A binder for this site on the DUF6869 domain-containing protein from Pseudomonadota had to reconcile several kinds of chemistry. The target's helices presented aromatic rings, a methionine and small glycine and alanine residues close to a run of carboxylates, while its loops mixed polar groups with a tryptophan. The problem was to cover the nonpolar surface without leaving the neighboring charges stripped of water and unpaired.

Target sequence: MTEQDFHAWATAYIEAQSQADHINEKHPMWWPIGKFFDLQREHPEDCWRAILAVLDLQPSEKVLGMLAAGPLEDLIEDHGEQFIERIEIEARRRSDFRSLLRGVWKSSTLEIWARVERACEAAT

Starting minibinder, 81 residues: GLLAEAERNLGVPLTPEMKAFFEDLARSGLSARLAYTRLAAFLRANVPGVEITSEHRRDFDASGDVVDEDVIIEFLRRLAE

Predicted complex (target, then binder):
């Protein structure tokens, strides 16, 4: 996927999650939400890039909450060992990423989760 | 019903906005996995003191196909335990 592809995905994701509460699999705007589910198991690097692309567009708190509890929480649960160091780096660099990370519910292994918690507390 | 069970299990009175959320979610046609994302984000924003764990998430995902009132009620009951 190109950088332009990630931007289009992120733009559509924000639009879809800003809609009223009835976006399901049959809705024409479903595809950016479903893409995270489709890629999450086998293509976590694309999901990571898309999460950052969404965050870079400065969405509403409503959208950030769903980004955190959905795609980011999934990434931490299923791929935490692969991404924890990058999560720590981004949390140190970016207050918007720390705020996003605080929206993730307890997940993953005890070791990974302890590192996520410490990352949320960085730079206060 | 759903709203009474939500109020009981969350331990807070429901605002009109909270009531609309639960009713809309129950009628949304979302798979349980997708409904989890919305419910989890909503609870963090609106209900202090809730703790969601990997076990709660896995149980909700395993509840099956399409979210309904019973799936939501059971999730809230397990959070209250």
């Amino acid at each position: 996927m190109t950088e332009q592809d990630f931007h289009a995905w992120a733009t559509a994701y924000i639009e879809a999650q800003s809609q009223a509460d009835h976006i399901n699999e049959k809705h024409p705007m479903w595809w950016p939400i479903g893409k995270f589910f489709d890629l999450q198991r086998e293509h976590p690097e694309d999901c990571w890039r898309a999460i950052l692309a969404v965050l870079d567009l400065q969405p509403s708190e409503k959208v950030l909450g769903m980004l955190a509890a959905g795609p980011l929480e999934d990434l931490i649960e299923d791929h935490g060992e692969q991404f924890i160091e990058r999560i720590e780096i981004e949390a140190r660099r970016r207050s918007d990423f720390r705020s996003l990370l605080r929206g993730v519910w307890k997940s993953s292994t005890l070791e990974i989760w302890a590192r996520v918690e410490r990352a949320c507390e960085a730079a206060t | 019903g759903l709203l009474a069970e939500a109020e009981r299990n969350l331990g807070v009175p429901l605002t009109p906005e909270m009531k609309a959320f639960f009713e809309d979610l129950a009628r949304s046609g979302l798979s349980a996995r997708l409904a989890y994302t919305r419910l989890a984000a909503f609870l963090r924003a609106n209900v202090p003191g809730v703790e969601i764990t990997s076990e709660h998430r896995r149980d909700f995902d395993a509840s099956g196909d399409v979210v309904d009132e019973d799936v939501i009620i059971e999730f809230l009951r397990r959070l209250a335990e």

Every structure and binding outcome described here was computed, and none was measured. Each mutant was made from, and compared with, the incumbent, meaning the best design up to that point. All substitutions were in the binder.

## Mutant 1: Arg44Lys

Arg44, in binder helix 3, lay against target Gly103 and Trp105 and hydrogen-bonded to the backbone of Arg102, Gly103 and Val104. The Arg44Lys variant was predicted to bind about as strongly, and the starting design remained the incumbent. Lysine kept the packing but bonded only to Arg102, suggesting that the other hydrogen bonds added little net stability.

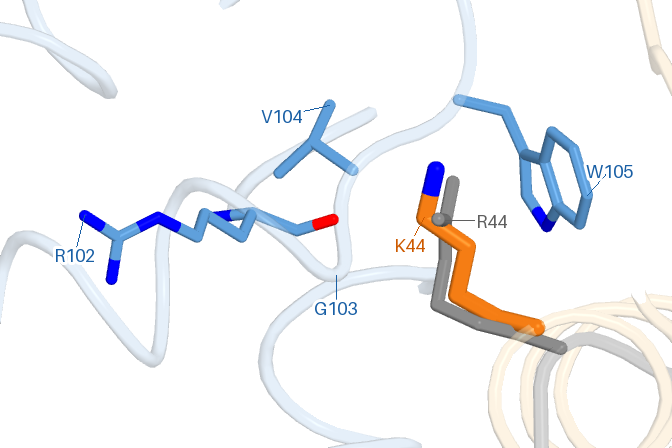
Arg44Lys beside target Arg102 to Trp105, with the old side chain in gray, the new one in orange and target residues in blue. These views use one predicted model apiece and draw its polar contacts as dashes; the text counts only contacts that most of the models share.

## Mutant 2: Leu34Ile

Leu34, also in helix 3, rested on target Trp30, Ile33 and Phe37. The computed verdict on Leu34Ile was that it stabilized binding, and the mutant became the incumbent. Isoleucine touched Trp30 and Phe37 but no longer Ile33. Its branched shape may have suited the aromatic patch, although the contacts alone did not explain the gain.

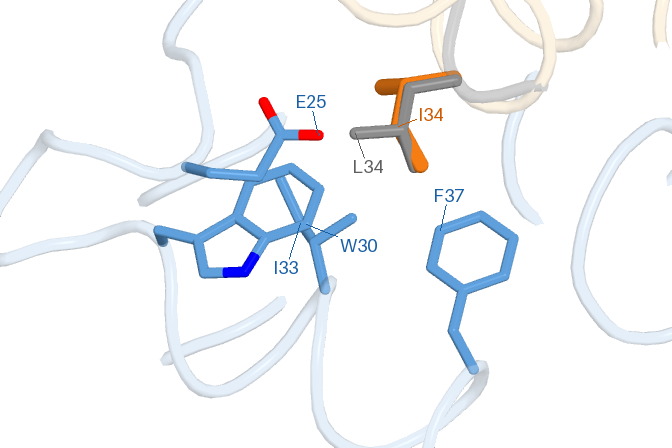
Leu34Ile with target Glu25, Trp30, Ile33 and Phe37.

## Mutant 3: Tyr36His/Ala40His

In helix 3, Tyr36 leaned on target Glu73 and hydrogen-bonded to it, while the backbone of Ala40 bonded to target Trp105. Tyr36His/Ala40His greatly weakened predicted binding. The mutant could not be placed reliably on the target, so its contacts were unknown. A shorter reach at position 36 or crowding at position 40 could have been responsible.

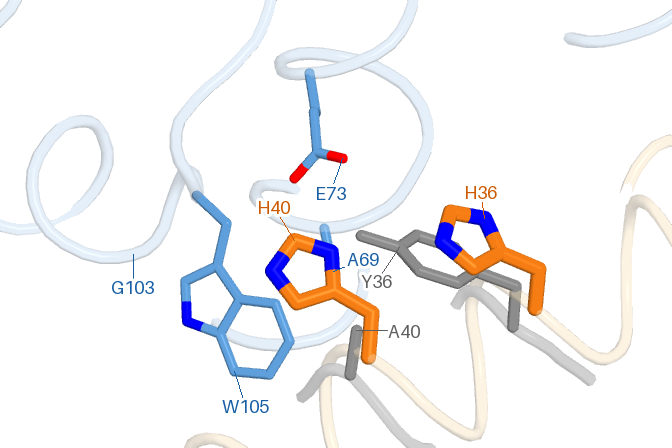
Tyr36His/Ala40His with target Ala69, Glu73, Gly103 and Trp105.

## Mutant 4: Thr37Asn/Glu51Asp

Thr37 of helix 3 sat against target Met66 and Gly70, whereas the binder's loop residue Glu51 only grazed target Trp105. In the model, Thr37Asn/Glu51Asp left the binder holding the target far less tightly. Asn37 stayed on Gly70 and bonded to the backbone of target Ala69, but lost Met66, and binder Arg44 lost some of its hydrogen bonds. Asp51 remained peripheral. Trading nonpolar packing for an amide was a plausible cost, though the substitutions were not separated.

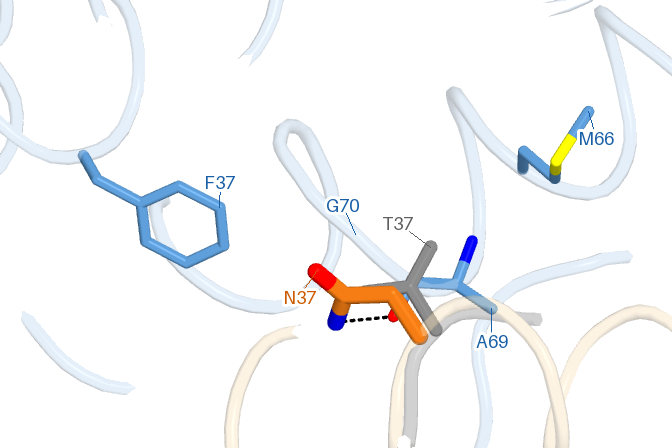
Thr37Asn with target Phe37, Met66, Ala69 and Gly70.

## Mutant 5: Tyr36Arg/Ile52Phe

Binder Tyr36 engaged target Glu73, and Ile52, in a binder loop, lay on target Trp105. The Tyr36Arg/Ile52Phe variant was expected to bind much less strongly. Arg36 formed a salt bridge with target Asp74 in place of the Glu73 contacts, Phe52 stayed on Trp105, and binder Thr37 parted from target Met66. The new ion pair apparently could not repay the disturbed fit.

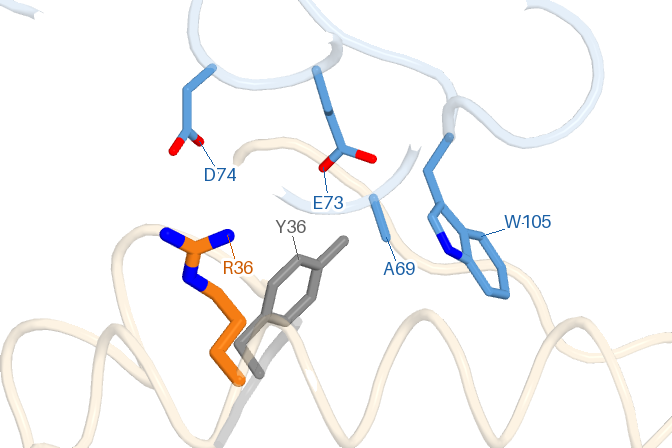
Tyr36Arg with target Ala69, Glu73, Asp74 and Trp105.

## Mutant 6: Ser31Val/Ile52Val

In the binder's loops, Ser31 hydrogen-bonded to target Glu25 and Ile52 touched target Trp105. The change Ser31Val/Ile52Val was computed to be strongly destabilizing for binding. Val31, lacking a hydroxyl, found no lasting partner. Val52 still reached Trp105, but binder Val50 no longer did. Both the missing hydrogen bond and the thinner cover over the indole may have contributed.

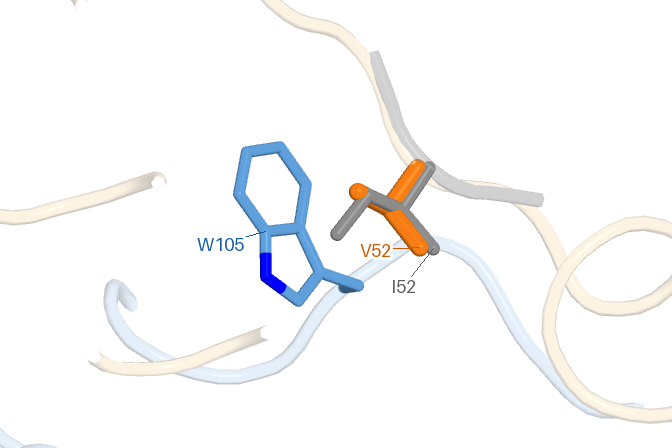
Ile52Val beside target Trp105.

## Mutant 7: Ala41Arg

Ala41 of helix 3 fitted against target Gly65 and Met66. Ala41Arg sharply weakened modelled binding, and no trustworthy bound arrangement emerged. Glycine lets a neighboring helix approach closely, so a space suited to a methyl group probably could not accept a long, charged side chain.

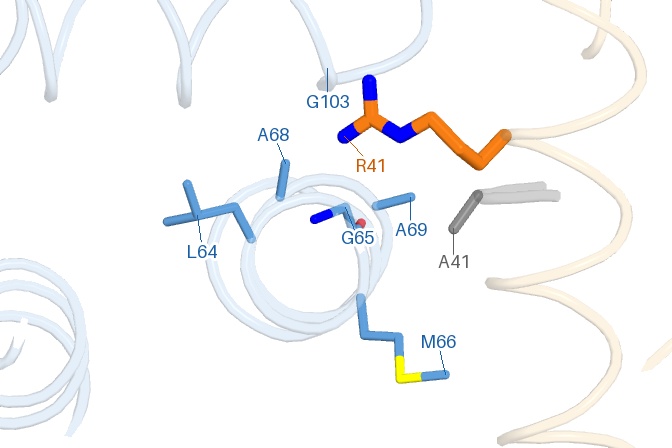
Ala41Arg with target Leu64, Gly65, Met66, Ala68, Ala69 and Gly103.

## Mutant 8: Ser28Thr/Tyr36Lys

Ser28 of binder helix 2 touched target His22 and bonded through its backbone to target Asn24, while binder Tyr36 held target Glu73. By prediction, Ser28Thr/Tyr36Lys left the binder attached far less tightly. Its placement was too uncertain for contacts to be read. Loss of the tyrosine was a suspect, as in mutants 3 and 5, but the added methyl at position 28 could not be excluded.

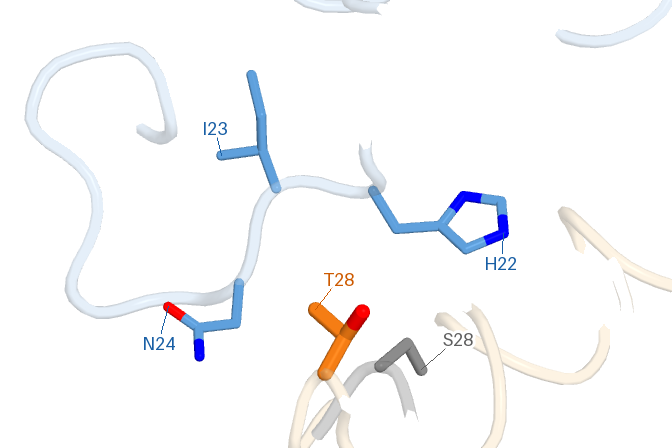
Ser28Thr with target His22, Ile23 and Asn24.

## Mutant 9: Phe21His/Thr37Tyr

Phe21 of helix 2 lay against target His22, and binder Thr37 against target Met66 and Gly70. The Phe21His/Thr37Tyr variant was predicted to bind far less strongly. His21 scarcely reached His22. Tyr37 kept Gly70, touched target Phe37 and hydrogen-bonded to target Asp74, but gave up Met66, and binder Tyr36 no longer rested on target Glu73. The large ring may have unsettled the close fit of the helices.

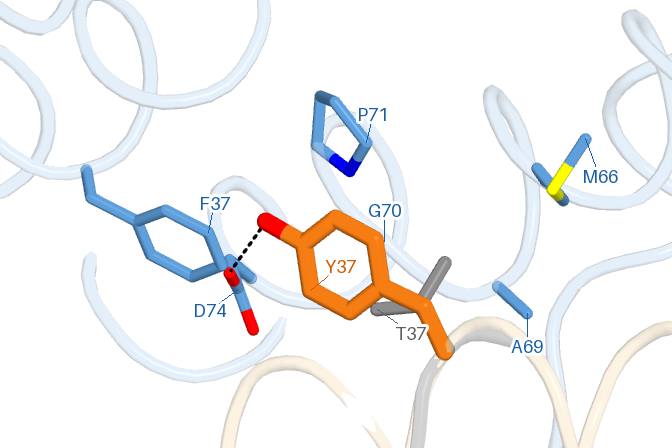
Thr37Tyr with target Phe37, Met66, Gly70 and Asp74.

## Mutant 10: Gly29His/Ser31His

In the loop before helix 3, Gly29 brushed target Asn24 and Glu25, and Ser31 bonded to that glutamate. For Gly29His/Ser31His, the computed effect on binding was destabilizing. His29 made only glancing contact with Asn24, as did His31 with Glu25. The rings seemed to offer nothing in return for serine's hydrogen bond and glycine's backbone freedom.

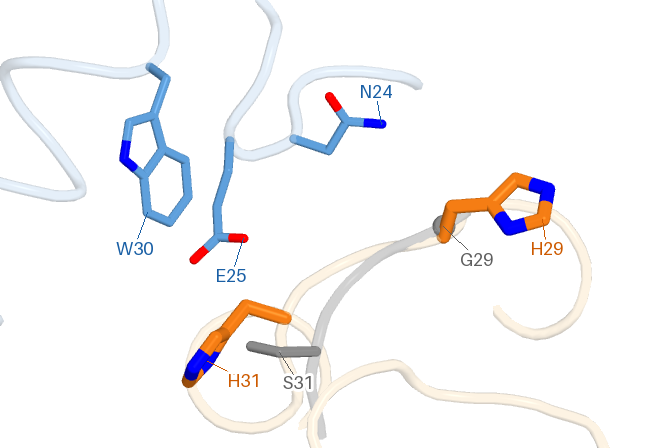
Gly29His/Ser31His with target Asn24, Glu25 and Trp30.

## Mutant 11: Leu30Tyr

Leu30, in the same binder loop, nestled against target His22 and Asn24. Leu30Tyr weakened predicted binding. Tyrosine retained both contacts, added target Ile23 and hydrogen-bonded to its backbone, yet binder Phe21 and Arg38 both lost their packing against His22. The local gain probably came at the neighbors' expense.

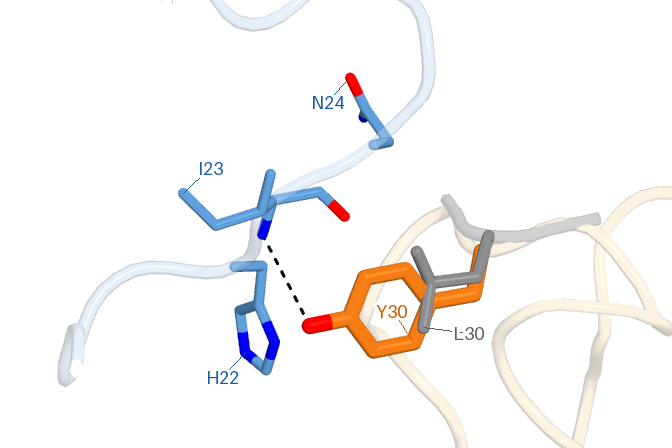
Leu30Tyr with target His22, Ile23 and Asn24.

## Mutant 12: Leu25Lys/Leu30Tyr

Leu25 of helix 2 shared target His22 with binder Leu30, which also touched target Asn24. As modelled, Leu25Lys/Leu30Tyr left the complex much less tightly bound. Lys25 paired with target Asp21, and Tyr30 bonded to the backbone of target Ala20 and Asp21. However, neither lay on His22, and binder Phe21, Ser28 and Arg38 lost that packing too. The loss exceeded that with Leu30Tyr alone, suggesting that lysine did further harm by uncovering the histidine.

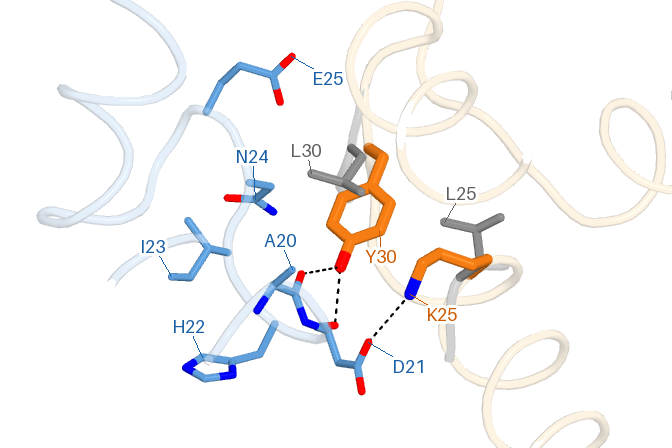
Leu25Lys/Leu30Tyr with target residues Ala20 to Glu25.

## Mutant 13: Asp24Asn/Arg44Gln

Asp24 of helix 2 lightly touched target His22, while binder Arg44 bonded to the target backbone from Arg102 to Val104. The Asp24Asn/Arg44Gln variant was expected to bind much more weakly. Binder Asn24 stayed marginal, and binder Ser31 lost its bond to target Glu25. Gln44 made the same contacts as the tolerated lysine of mutant 1, so loss of positive charge may have mattered, although an effect of Asp24Asn remained possible.

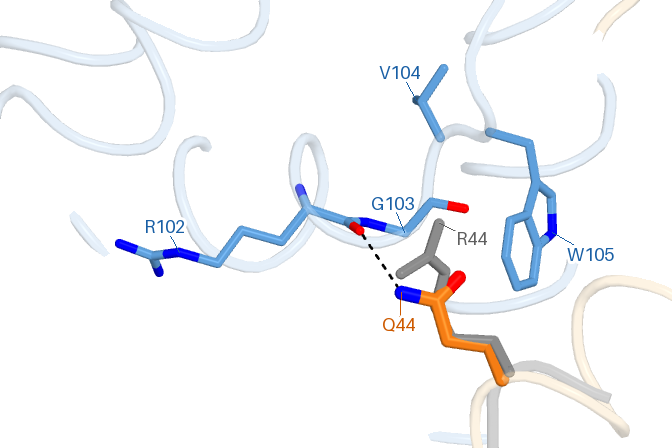
Arg44Gln with target Arg102, Gly103, Val104 and Trp105.

## Mutant 14: Arg33Glu/Arg44Lys

In helix 3, Arg33 rested on target Phe37, and Arg44 held the target loop bearing Trp105. The prediction classed Arg33Glu/Arg44Lys as destabilizing for binding. Glu33 still touched Phe37 and Lys44 behaved as before, but binder Phe21, Ser28 and Tyr36 each shed some contact. Since Arg44Lys alone had been neutral, the likelier cause was a new carboxylate facing an acidic surface.

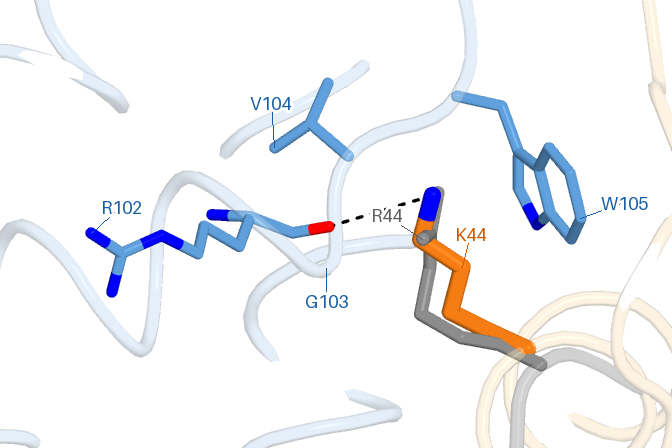
Arg44Lys beside target residues Arg102 to Trp105.

## Mutant 15: Arg44Lys/Asp61Arg

Binder Arg44 bonded to the target backbone beside Trp105, whereas Asp61 of helix 4 had no persistent target contact. Arg44Lys/Asp61Arg strengthened predicted binding, and both substitutions joined Leu34Ile in the incumbent. Arg61 formed a salt bridge with target Asp74, while Lys44 lay on target Gly103 and Trp105 without hydrogen bonds. Some contacts lapsed, including that of binder Ile34 with target Phe37. Given the earlier neutrality of Arg44Lys, the charge reversal probably supplied the gain, though it was not tested alone.

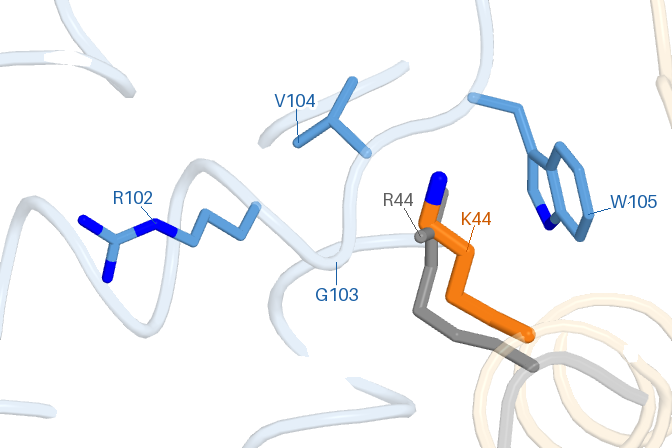
Arg44Lys with target Arg102, Gly103, Val104 and Trp105.

## Mutant 16: Leu30Arg/Arg58His

Binder Leu30 covered target His22 and Asn24, and Arg58 of helix 4 just reached target Glu77. In the calculation, Leu30Arg/Arg58His left the binder holding on far less tightly. No dependable geometry was obtained. A charge in leucine's snug position may have been costly, as may the removal of one near Glu77.

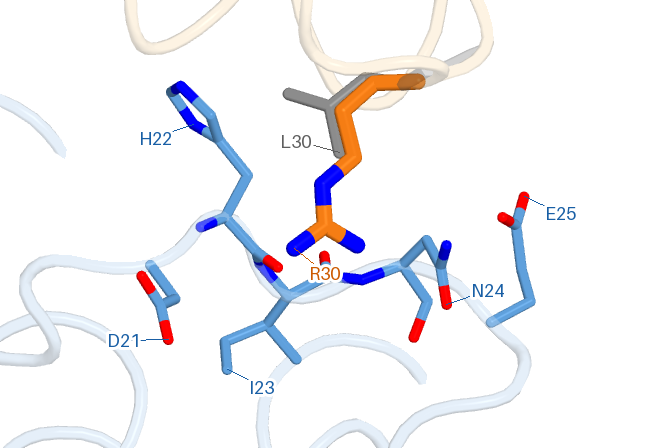
Leu30Arg, with the mutant superimposed on the earlier design's pose, beside target Asp21 to Glu25.

## Mutant 17: Val50Phe

Val50, in a binder loop, lay against target Trp105. The Val50Phe variant was predicted to bind less strongly. Despite its size, phenylalanine only skimmed the indole, presumably because its ring could not settle where valine had fitted.

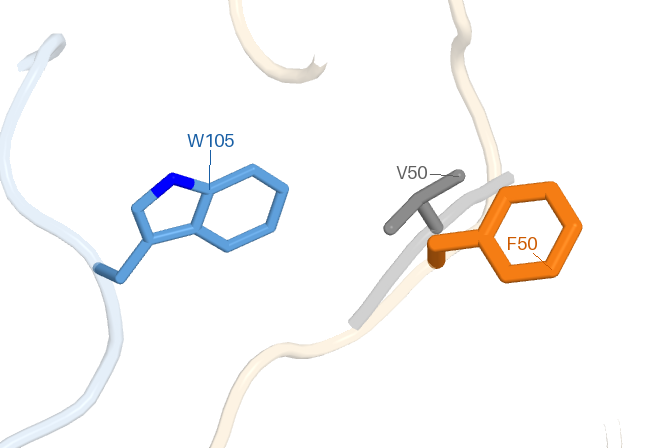
Val50Phe beside target Trp105.

## The resulting design

The best design overall was mutant 15, carrying Leu34Ile/Arg44Lys/Asp61Arg. It was predicted to bind far better than the starting design, and its interface was modelled with confidence.

Final sequence: GLLAEAERNLGVPLTPEMKAFFEDLARSGLSARIAYTRLAAFLKANVPGVEITSEHRRDFRASGDVVDEDVIIEFLRRLAE

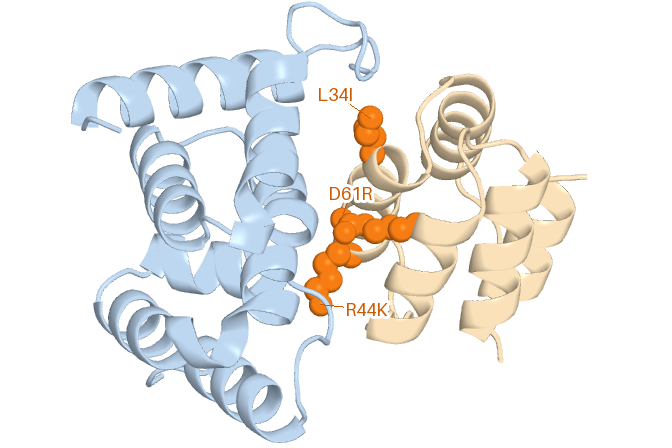
The whole final complex, with the target in pale blue, the binder in pale orange and side chains that differ from the start as orange spheres.

The predictions favored an interface built on binder helix 3, with small residues, Thr37 and Ala41, against target Gly65, Met66 and Gly70. Along that helix they favored isoleucine at position 34 beside target Trp30, and either lysine or arginine at 44 beside target Trp105. Tyr36, bonded to target Glu73, also seemed worth keeping, although it was only ever replaced alongside another residue.

On the flanks, the preferred designs kept aliphatic Val50 and Ile52 on target Trp105, Ser28 and Leu30 on target His22, and serine at binder position 31. They met the target's acids with arginines, pairing binder Arg33, Arg57 and Arg61 with target Glu25, Glu73 and Asp74, respectively. The predictions argued against bulk where the helices met, larger rings in the binder's loops and negative charge facing the carboxylates. New hydrogen bonds and salt bridges did not rescue mutants that gave up their packing on target Met66 or much of it around His22.